Mutating a minibinder against a bacterial L,D-TPase domain

The target was a bacterial L,D-TPase catalytic domain-containing protein.

Target sequence: MNPSTTVLPTSVVTAQKQVHSLLMNSGAGDAPFIIIDASDQKLYLFERNQLKLMFPVSTSAVGVGSAEGSNRTPLGLHRIAEKFGDGEPIGMIFKARQPTGKLAAIQTKPIKGDGDDVTTRIMWLQGMQPGVNEGKGVDSHARYIYIHGTPEEGLIGRPESHGCIRMNNTQVIELFNQVPVGTLVDIVT

Starting minibinder: SAIDYFLRKAREKIKKNDPNYADKLIRFLVVYRTALALAEAGDPDADALLEAYGFSEEERAEFRREQ

Here is the predicted structure of the unmutated complex.
Amino acid sequence: MNPSTTVLPTSVVTAQKQVHSLLMNSGAGDAPFIIIDASDQKLYLFERNQLKLMFPVSTSAVGVGSAEGSNRTPLGLHRIAEKFGDGEPIGMIFKARQPTGKLAAIQTKPIKGDGDDVTTRIMWLQGMQPGVNEGKGVDSHARYIYIHGTPEEGLIGRPESHGCIRMNNTQVIELFNQVPVGTLVDIVT
Amino acid sequence: SAIDYFLRKAREKIKKNDPNYADKLIRFLVVYRTALALAEAGDPDADALLEAYGFSEEERAEFRREQ
């Protein structure tokens, strides 16, 4: 798909302009950045302010919000603070950011499981907006908000998570390989 | 413009050879924009936010003047 001919949601275009302005004003205008639109359940990767990749995601089943314990996907500007799982095989199950050595059975049908397994890659988000998604009671990093793979691939495109941003396992690898620590991530509706 | 003033002040505070120059500048600008959103919403805590995140009294006075 040619990014220059794609019609993006207004929310994504607005976020794109705002994030690009921050990068330009800081001298990092060529840096990649991510927009996650919870309204359309998609993640957009921009490079040099051009859409490079677009992936379906699954955000929280209960909507958006930053309150600790809410199980909601936090809005606003974040950065990728830490990355885990480089080199691990598709389906590697993680506990506390550590690979377990066990591979998940990946479900491609839209069947809700009992589990909340984190697979393949982890990109751990840190909120950048004090009092909004950073700080006591609303801190995305302390809430362990990740972009990560899931064994429930059949549910991607639907809001089924407990706050994190779930991705297809091959697609989370593709994203992981394109973005360094520090990449800005804006979550919008 | 107000954003140009705060950009200049941020650049003056951060050493040019700081390996985290861009990250520190982004952080400063994000805190400024968060304070703007609070002020536009009528939230009285915008100044306290700026103070907590290292904005000088001169910078906070300029922020208040712009509101």

Every structure and every verdict on binding here came from prediction, not measurement.

The first trial made Ile3Leu in the binder's first helix, where the isoleucine had no lasting contact with the target. The variant was built from the starting design, which served as the parent, and was predicted to be neither a stronger nor a weaker binder. The leucine only grazed target Asn25, so exchanging one aliphatic side chain for its isomer probably changed little that the target could sense. The parent stayed.

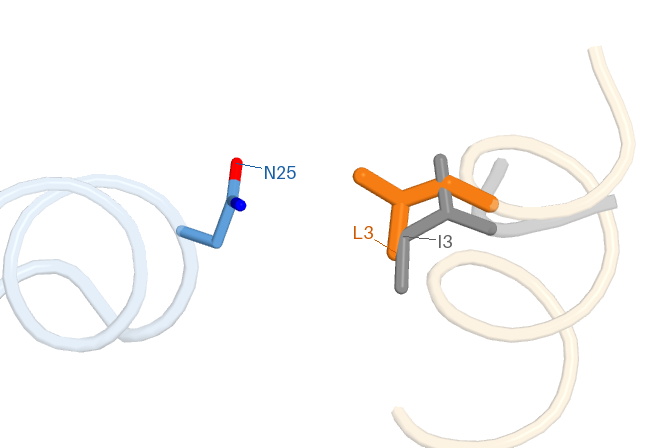
Ile3Leu is shown near target Asn25, with the old side chain in gray, the new one in orange and the target in blue. Dashes in these pictures mark polar contacts in a single prediction; the text goes by what most predictions agree on, which may be fewer bonds.

The second trial combined Ala22Ser/Leu49Gln. Binder Ala22, in the second helix, brushed target Ser26 and Ala28, while Leu49, in the third, rested against target Pro130. The pair was a loss for predicted binding and was dropped. The variant could not be placed on the target with confidence, leaving no new contacts to read. Both mutations added polarity, and glutamine may have been a poor partner for the nonpolar proline ring, but their effects could not be separated.

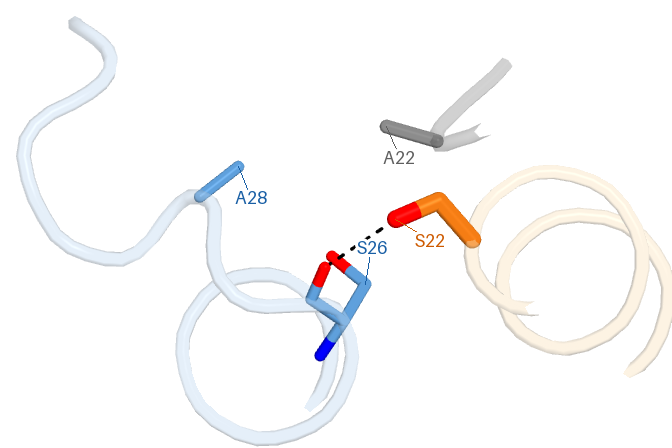
Ala22Ser is shown with target Ser26 and Ala28.

The third trial made Leu29Glu in the second helix, where the leucine lay against target Leu22. The mutation rendered the binder stickier toward the target in the model, and the variant became the parent. Glu29 still leaned on Leu22 and added a hydrogen bond to target Asn25. Elsewhere, binder Ala22 settled against target Ser26, while binder Arg33 gave up its hydrogen bonds to target Ser21 and the Gln18 backbone, along with its contact with Leu22. Glutamate probably suited this mixed surface because its methylenes could cover the leucine while its carboxylate accepted a hydrogen bond from the neighboring amide.

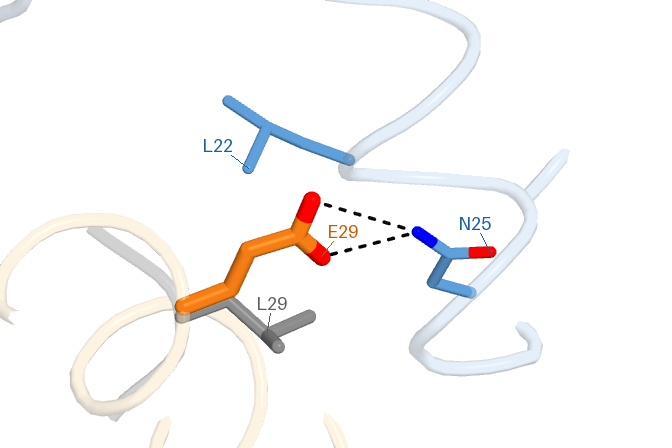
Leu29Glu is shown with target Leu22 and Asn25.

The fourth trial paired Glu29Arg/Thr34Ile, both in the second helix. Glu29 had been touching target Leu22 and bonding to Asn25, and Thr34 skimmed target Gln129, Pro130 and Val132. The variant was predicted to be a much weaker binder than the parent and was discarded. No reliable arrangement of the complex emerged. Arginine reversed the charge and could not accept a hydrogen bond as glutamate had, while isoleucine might have crowded the target loop. Either or both could have been responsible.

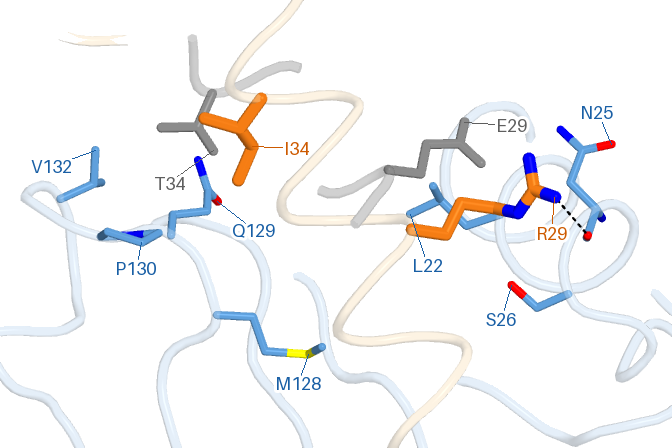
Glu29Arg/Thr34Ile is shown with target Leu22, Asn25, Ser26, Met128, Gln129, Pro130 and Val132.

The fifth trial made Val30Ala. This valine, in the middle of the binder's second helix, nestled among target Leu22, Leu77, Met128 and Gln129. The mutation was a large loss for predicted binding, and the parent was kept. The model no longer settled on a trustworthy binding position. Valine had bridged a helix, a strand and a loop of the target, and removing its two methyl groups presumably left that largely hydrophobic hollow underfilled.

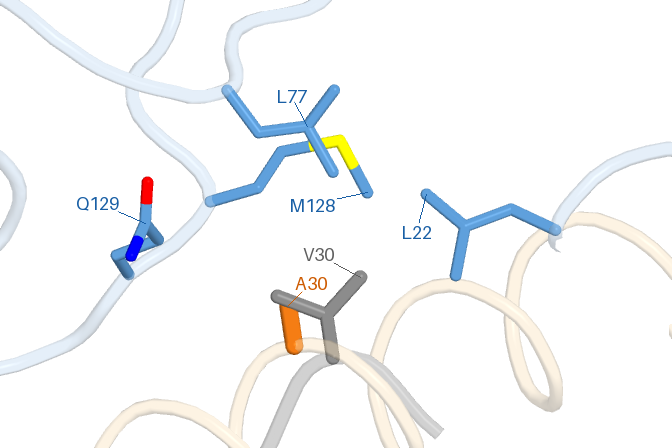
Val30Ala is shown with target Leu22, Leu77, Met128 and Gln129.

The sixth trial made Ile26Lys, one helical turn earlier, where the isoleucine sat against target Ser26 and Leu184. The mutation left the binder far less sticky toward the target in the prediction and was not retained. The placement of the binder was too uncertain to assign contacts. A likely explanation is that lysine brought a charge into greasy surroundings, where it would have to shed water with little in return, and lacked the branched shape that had fitted there.

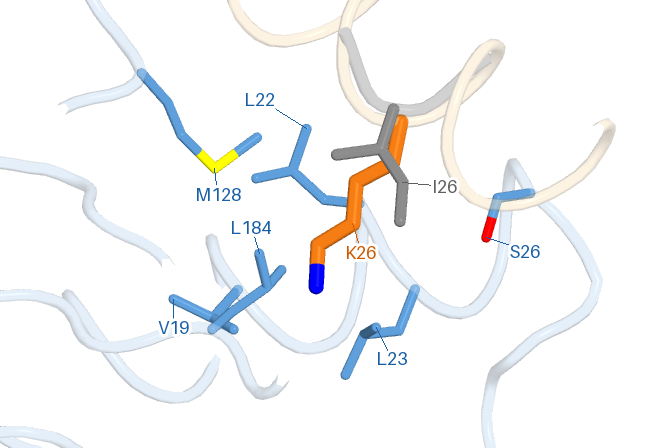
Ile26Lys, with the variant laid onto the parent's pose, is shown with target Val19, Leu22, Leu23, Ser26, Met128 and Leu184.

The seventh trial combined Ala22Ile/Asp23Glu near the start of the second helix. Binder Ala22 lay against target Ser26, and Asp23 made no consistent contact with the target. The variant was predicted to be the stronger binder and replaced the parent. Ile22 kept the contact with Ser26, and Glu23 lay along target Arg79 and formed a salt bridge with it. Target Met128 gained a contact with binder Ile26 but lost its backbone hydrogen bond to binder Arg27, and binder Val30 drew away from both Met128 and Leu77. Glutamate's extra methylene plausibly brought the charge within reach of the arginine, although the larger side chain at binder position 22 may also have contributed.

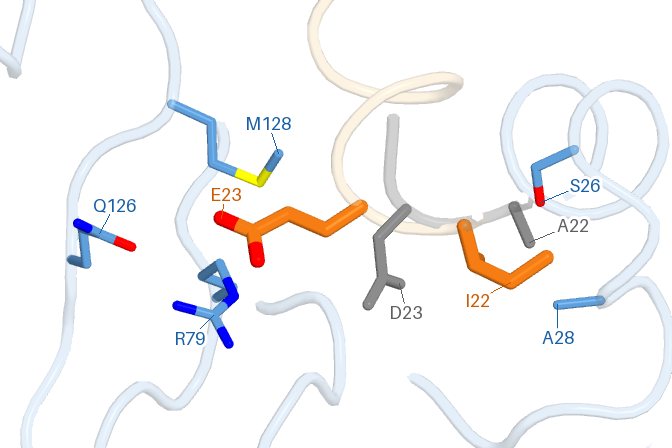
Ala22Ile/Asp23Glu is shown with target Ser26, Ala28, Arg79, Gln126 and Met128.

The eighth trial repeated Ile3Leu on the new parent, in which Ile3 still did not engage the target. The mutation was binding-neutral in the prediction and was left behind. As before, the leucine made only glancing contact with target Asn25, consistent with a position at the fringe of the interface.

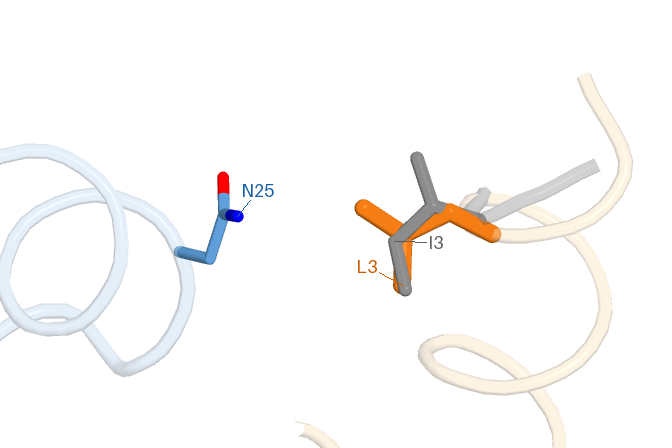
Ile3Leu is shown with target Asn25.

The ninth trial paired Ile3Leu/Tyr53Leu. Binder Ile3 was clear of the target, while Tyr53, in the third helix, lay against target Pro130. Together the mutations made the modelled binder much less sticky toward the target, and the parent stayed. Neither leucine held a contact with the target. Because Ile3Leu alone had been neutral on this same parent, the loss most likely came from Tyr53Leu. Aromatic rings stack well against proline, and the shorter leucine apparently could not supply that broad, flat face.

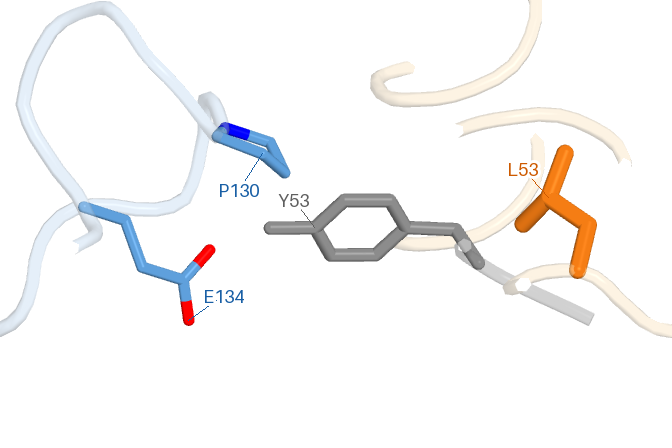
Tyr53Leu is shown with target Pro130 and Glu134.

The tenth trial made Asp4Glu in the first helix, at a residue with no persistent target contact. The variant was computed to bind about as strongly as the parent and was not adopted. Glu4 did not engage the target either. Lengthening an acidic side chain probably achieved little with no partner in reach.

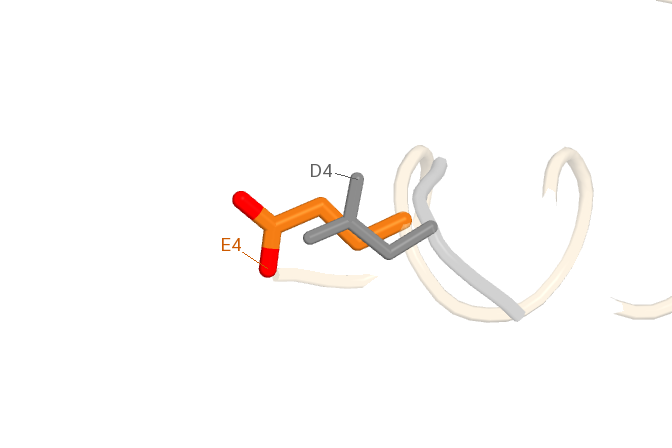
Asp4Glu is shown, with no target residue close enough to be drawn.

The eleventh trial combined Leu25Ile/Leu38Lys, both in the second helix. Binder Leu25 rested on target Ser26, and Leu38 had no regular contact with the target. The pair was a gain for predicted binding, and both mutations passed into the new parent. Ile25 stayed against Ser26, and Lys38 just reached target Pro130 and Gly131. Binder Val30 regained its contacts with target Leu77 and Met128. Meanwhile binder Ile22 left Ser26, binder Ile26 left Met128, and Glu23 no longer lay along Arg79, though their salt bridge survived. A small reseating of the helix that favored Val30 might have helped, but the contacts did not clearly explain the gain or assign it to either mutation.

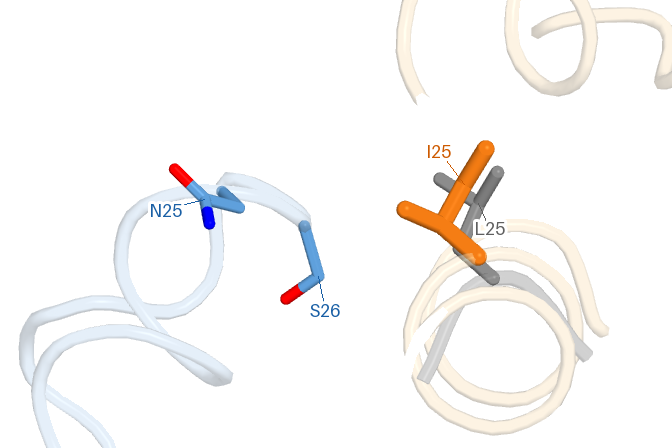
Leu25Ile is shown with target Asn25 and Ser26.

The twelfth trial paired Ile26Ser/Lys38Ser. Binder Ile26 was seated against target Ser26 and Leu184, and Lys38 lightly touched target Pro130 and Gly131. The mutations rendered the binder far less sticky toward the target in the model and were set aside. The binder adopted a different pose, with its new Ser26 against target Val132 and its Ser38 touching and hydrogen-bonding to target Asn25. These contacts belonged to another arrangement altogether and were not additions to the old interface. Given the earlier result with lysine, loss of the hydrophobic anchor at binder position 26 was the likelier cause, though it was not isolated here.

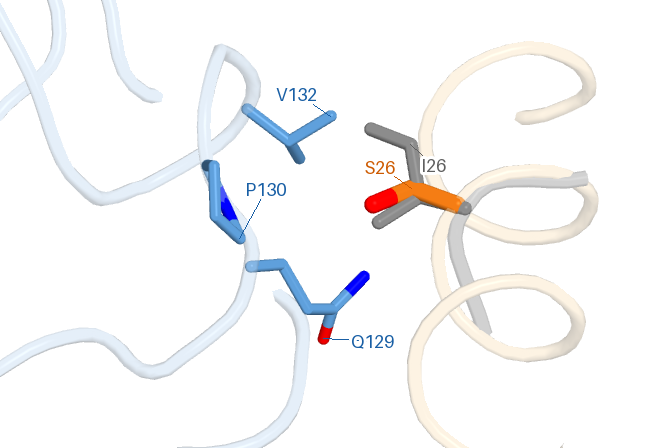
Ile26Ser, with the old binder laid onto the new pose, is shown with target Gln129, Pro130 and Val132.

The thirteenth trial combined Ile22Ala/Ile26Leu. In the parent, binder Ile22 contacted target Ala28, and Ile26 contacted target Ser26 and Leu184. The variant was predicted to be neither stronger nor weaker as a binder, so the parent stood. Ala22 lay against target Ser26, binder Leu26 met target Leu22 and Leu184, and the salt bridge from binder Glu23 to target Arg79 disappeared. Position 26 thus seemed to need aliphatic bulk more than isoleucine specifically. Neither the large side chain at binder position 22 nor the salt bridge appeared indispensable, although opposing effects could have cancelled.

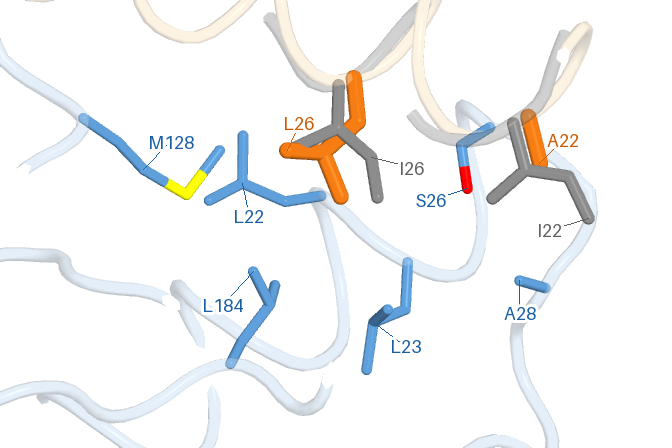
Ile22Ala/Ile26Leu is shown with target Leu22, Leu23, Ser26, Ala28, Met128 and Leu184.

The fourteenth trial made Lys38Ala, at the binder lysine that skirted target Pro130 and Gly131. The mutation was binding-neutral in the model and was not carried forward. Ala38 fell short of the target, so the lysine's light touch had probably contributed little. This also strengthened the case that position 26 was behind the loss with Ile26Ser/Lys38Ser.

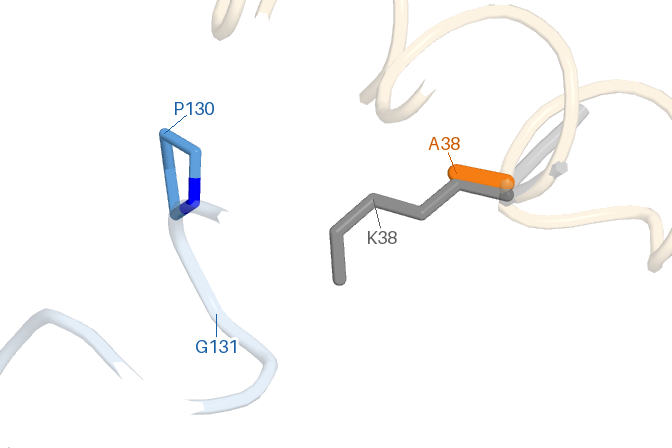
Lys38Ala is shown with target Pro130 and Gly131.

The fifteenth trial paired Leu7Phe/Arg11Leu in the first helix. Binder Leu7 lay against target Asn25, and Arg11 hydrogen-bonded to the backbone of that same residue. The pair made the binder much less sticky toward the target in the prediction and was rejected. Phe7 still contacted Asn25, but Leu11 had no hold on the target. Leucine's side chain cannot donate a hydrogen bond, which offered a natural explanation, though an awkward fit of the larger phenylalanine could not be excluded.

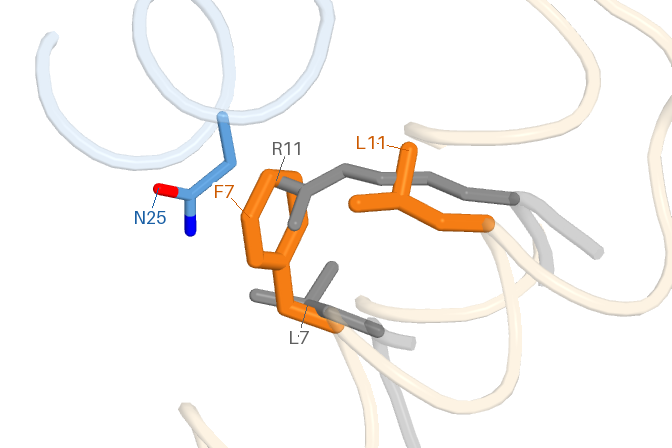
Leu7Phe/Arg11Leu is shown with target Asn25.

The best design was therefore the parent from the eleventh trial, carrying Ala22Ile/Asp23Glu/Leu25Ile/Leu29Glu/Leu38Lys. It was predicted to bind far better than the starting design, and its interface was modelled with confidence.

Final minibinder: SAIDYFLRKAREKIKKNDPNYIEKIIRFEVVYRTALAKAEAGDPDADALLEAYGFSEEERAEFRREQ

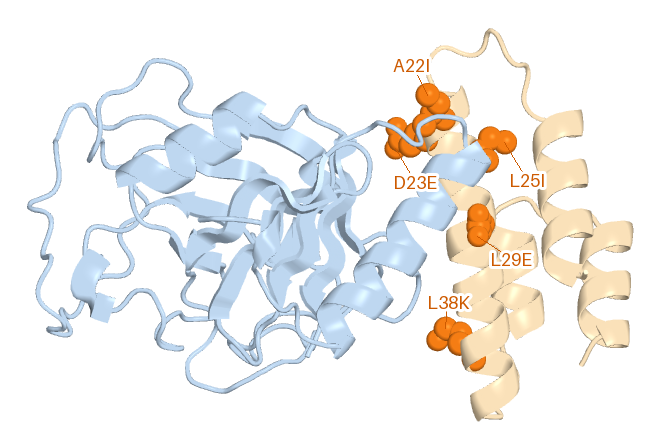
The whole final complex is shown with the target in pale blue, the binder in pale orange and the side chains that differ from the start as orange spheres.

On this target, the predictions favored a hydrophobic center supplied by the binder's second helix: valine at position 30 among target Leu22, Leu77, Met128 and Gln129, and isoleucine or leucine at position 26 against target Leu184. They also favored covering target Pro130, where the aromatic ring of binder Tyr53 seemed especially important and was joined by Val31, Thr34 and Leu49.

Around that center, the predictions favored polar side chains that reached a partner. Glutamate at binder position 29, bonding to target Asn25, had the clearest support, and Arg11, bonding to the Asn25 backbone, looked worth keeping. Binder Glu23 paired with target Arg79 but may have been dispensable, and the salt bridge from binder Arg27 to target Glu134 was never tested directly. Binder positions 3, 4 and 38 tolerated the single mutations tried. The changes to avoid were shrinking Val30, placing a charged or small polar residue at position 26, and removing the ring at position 53. Glu29Arg/Thr34Ile, Ala22Ser/Leu49Gln and Leu7Phe/Arg11Leu were also disfavored, though only as pairs.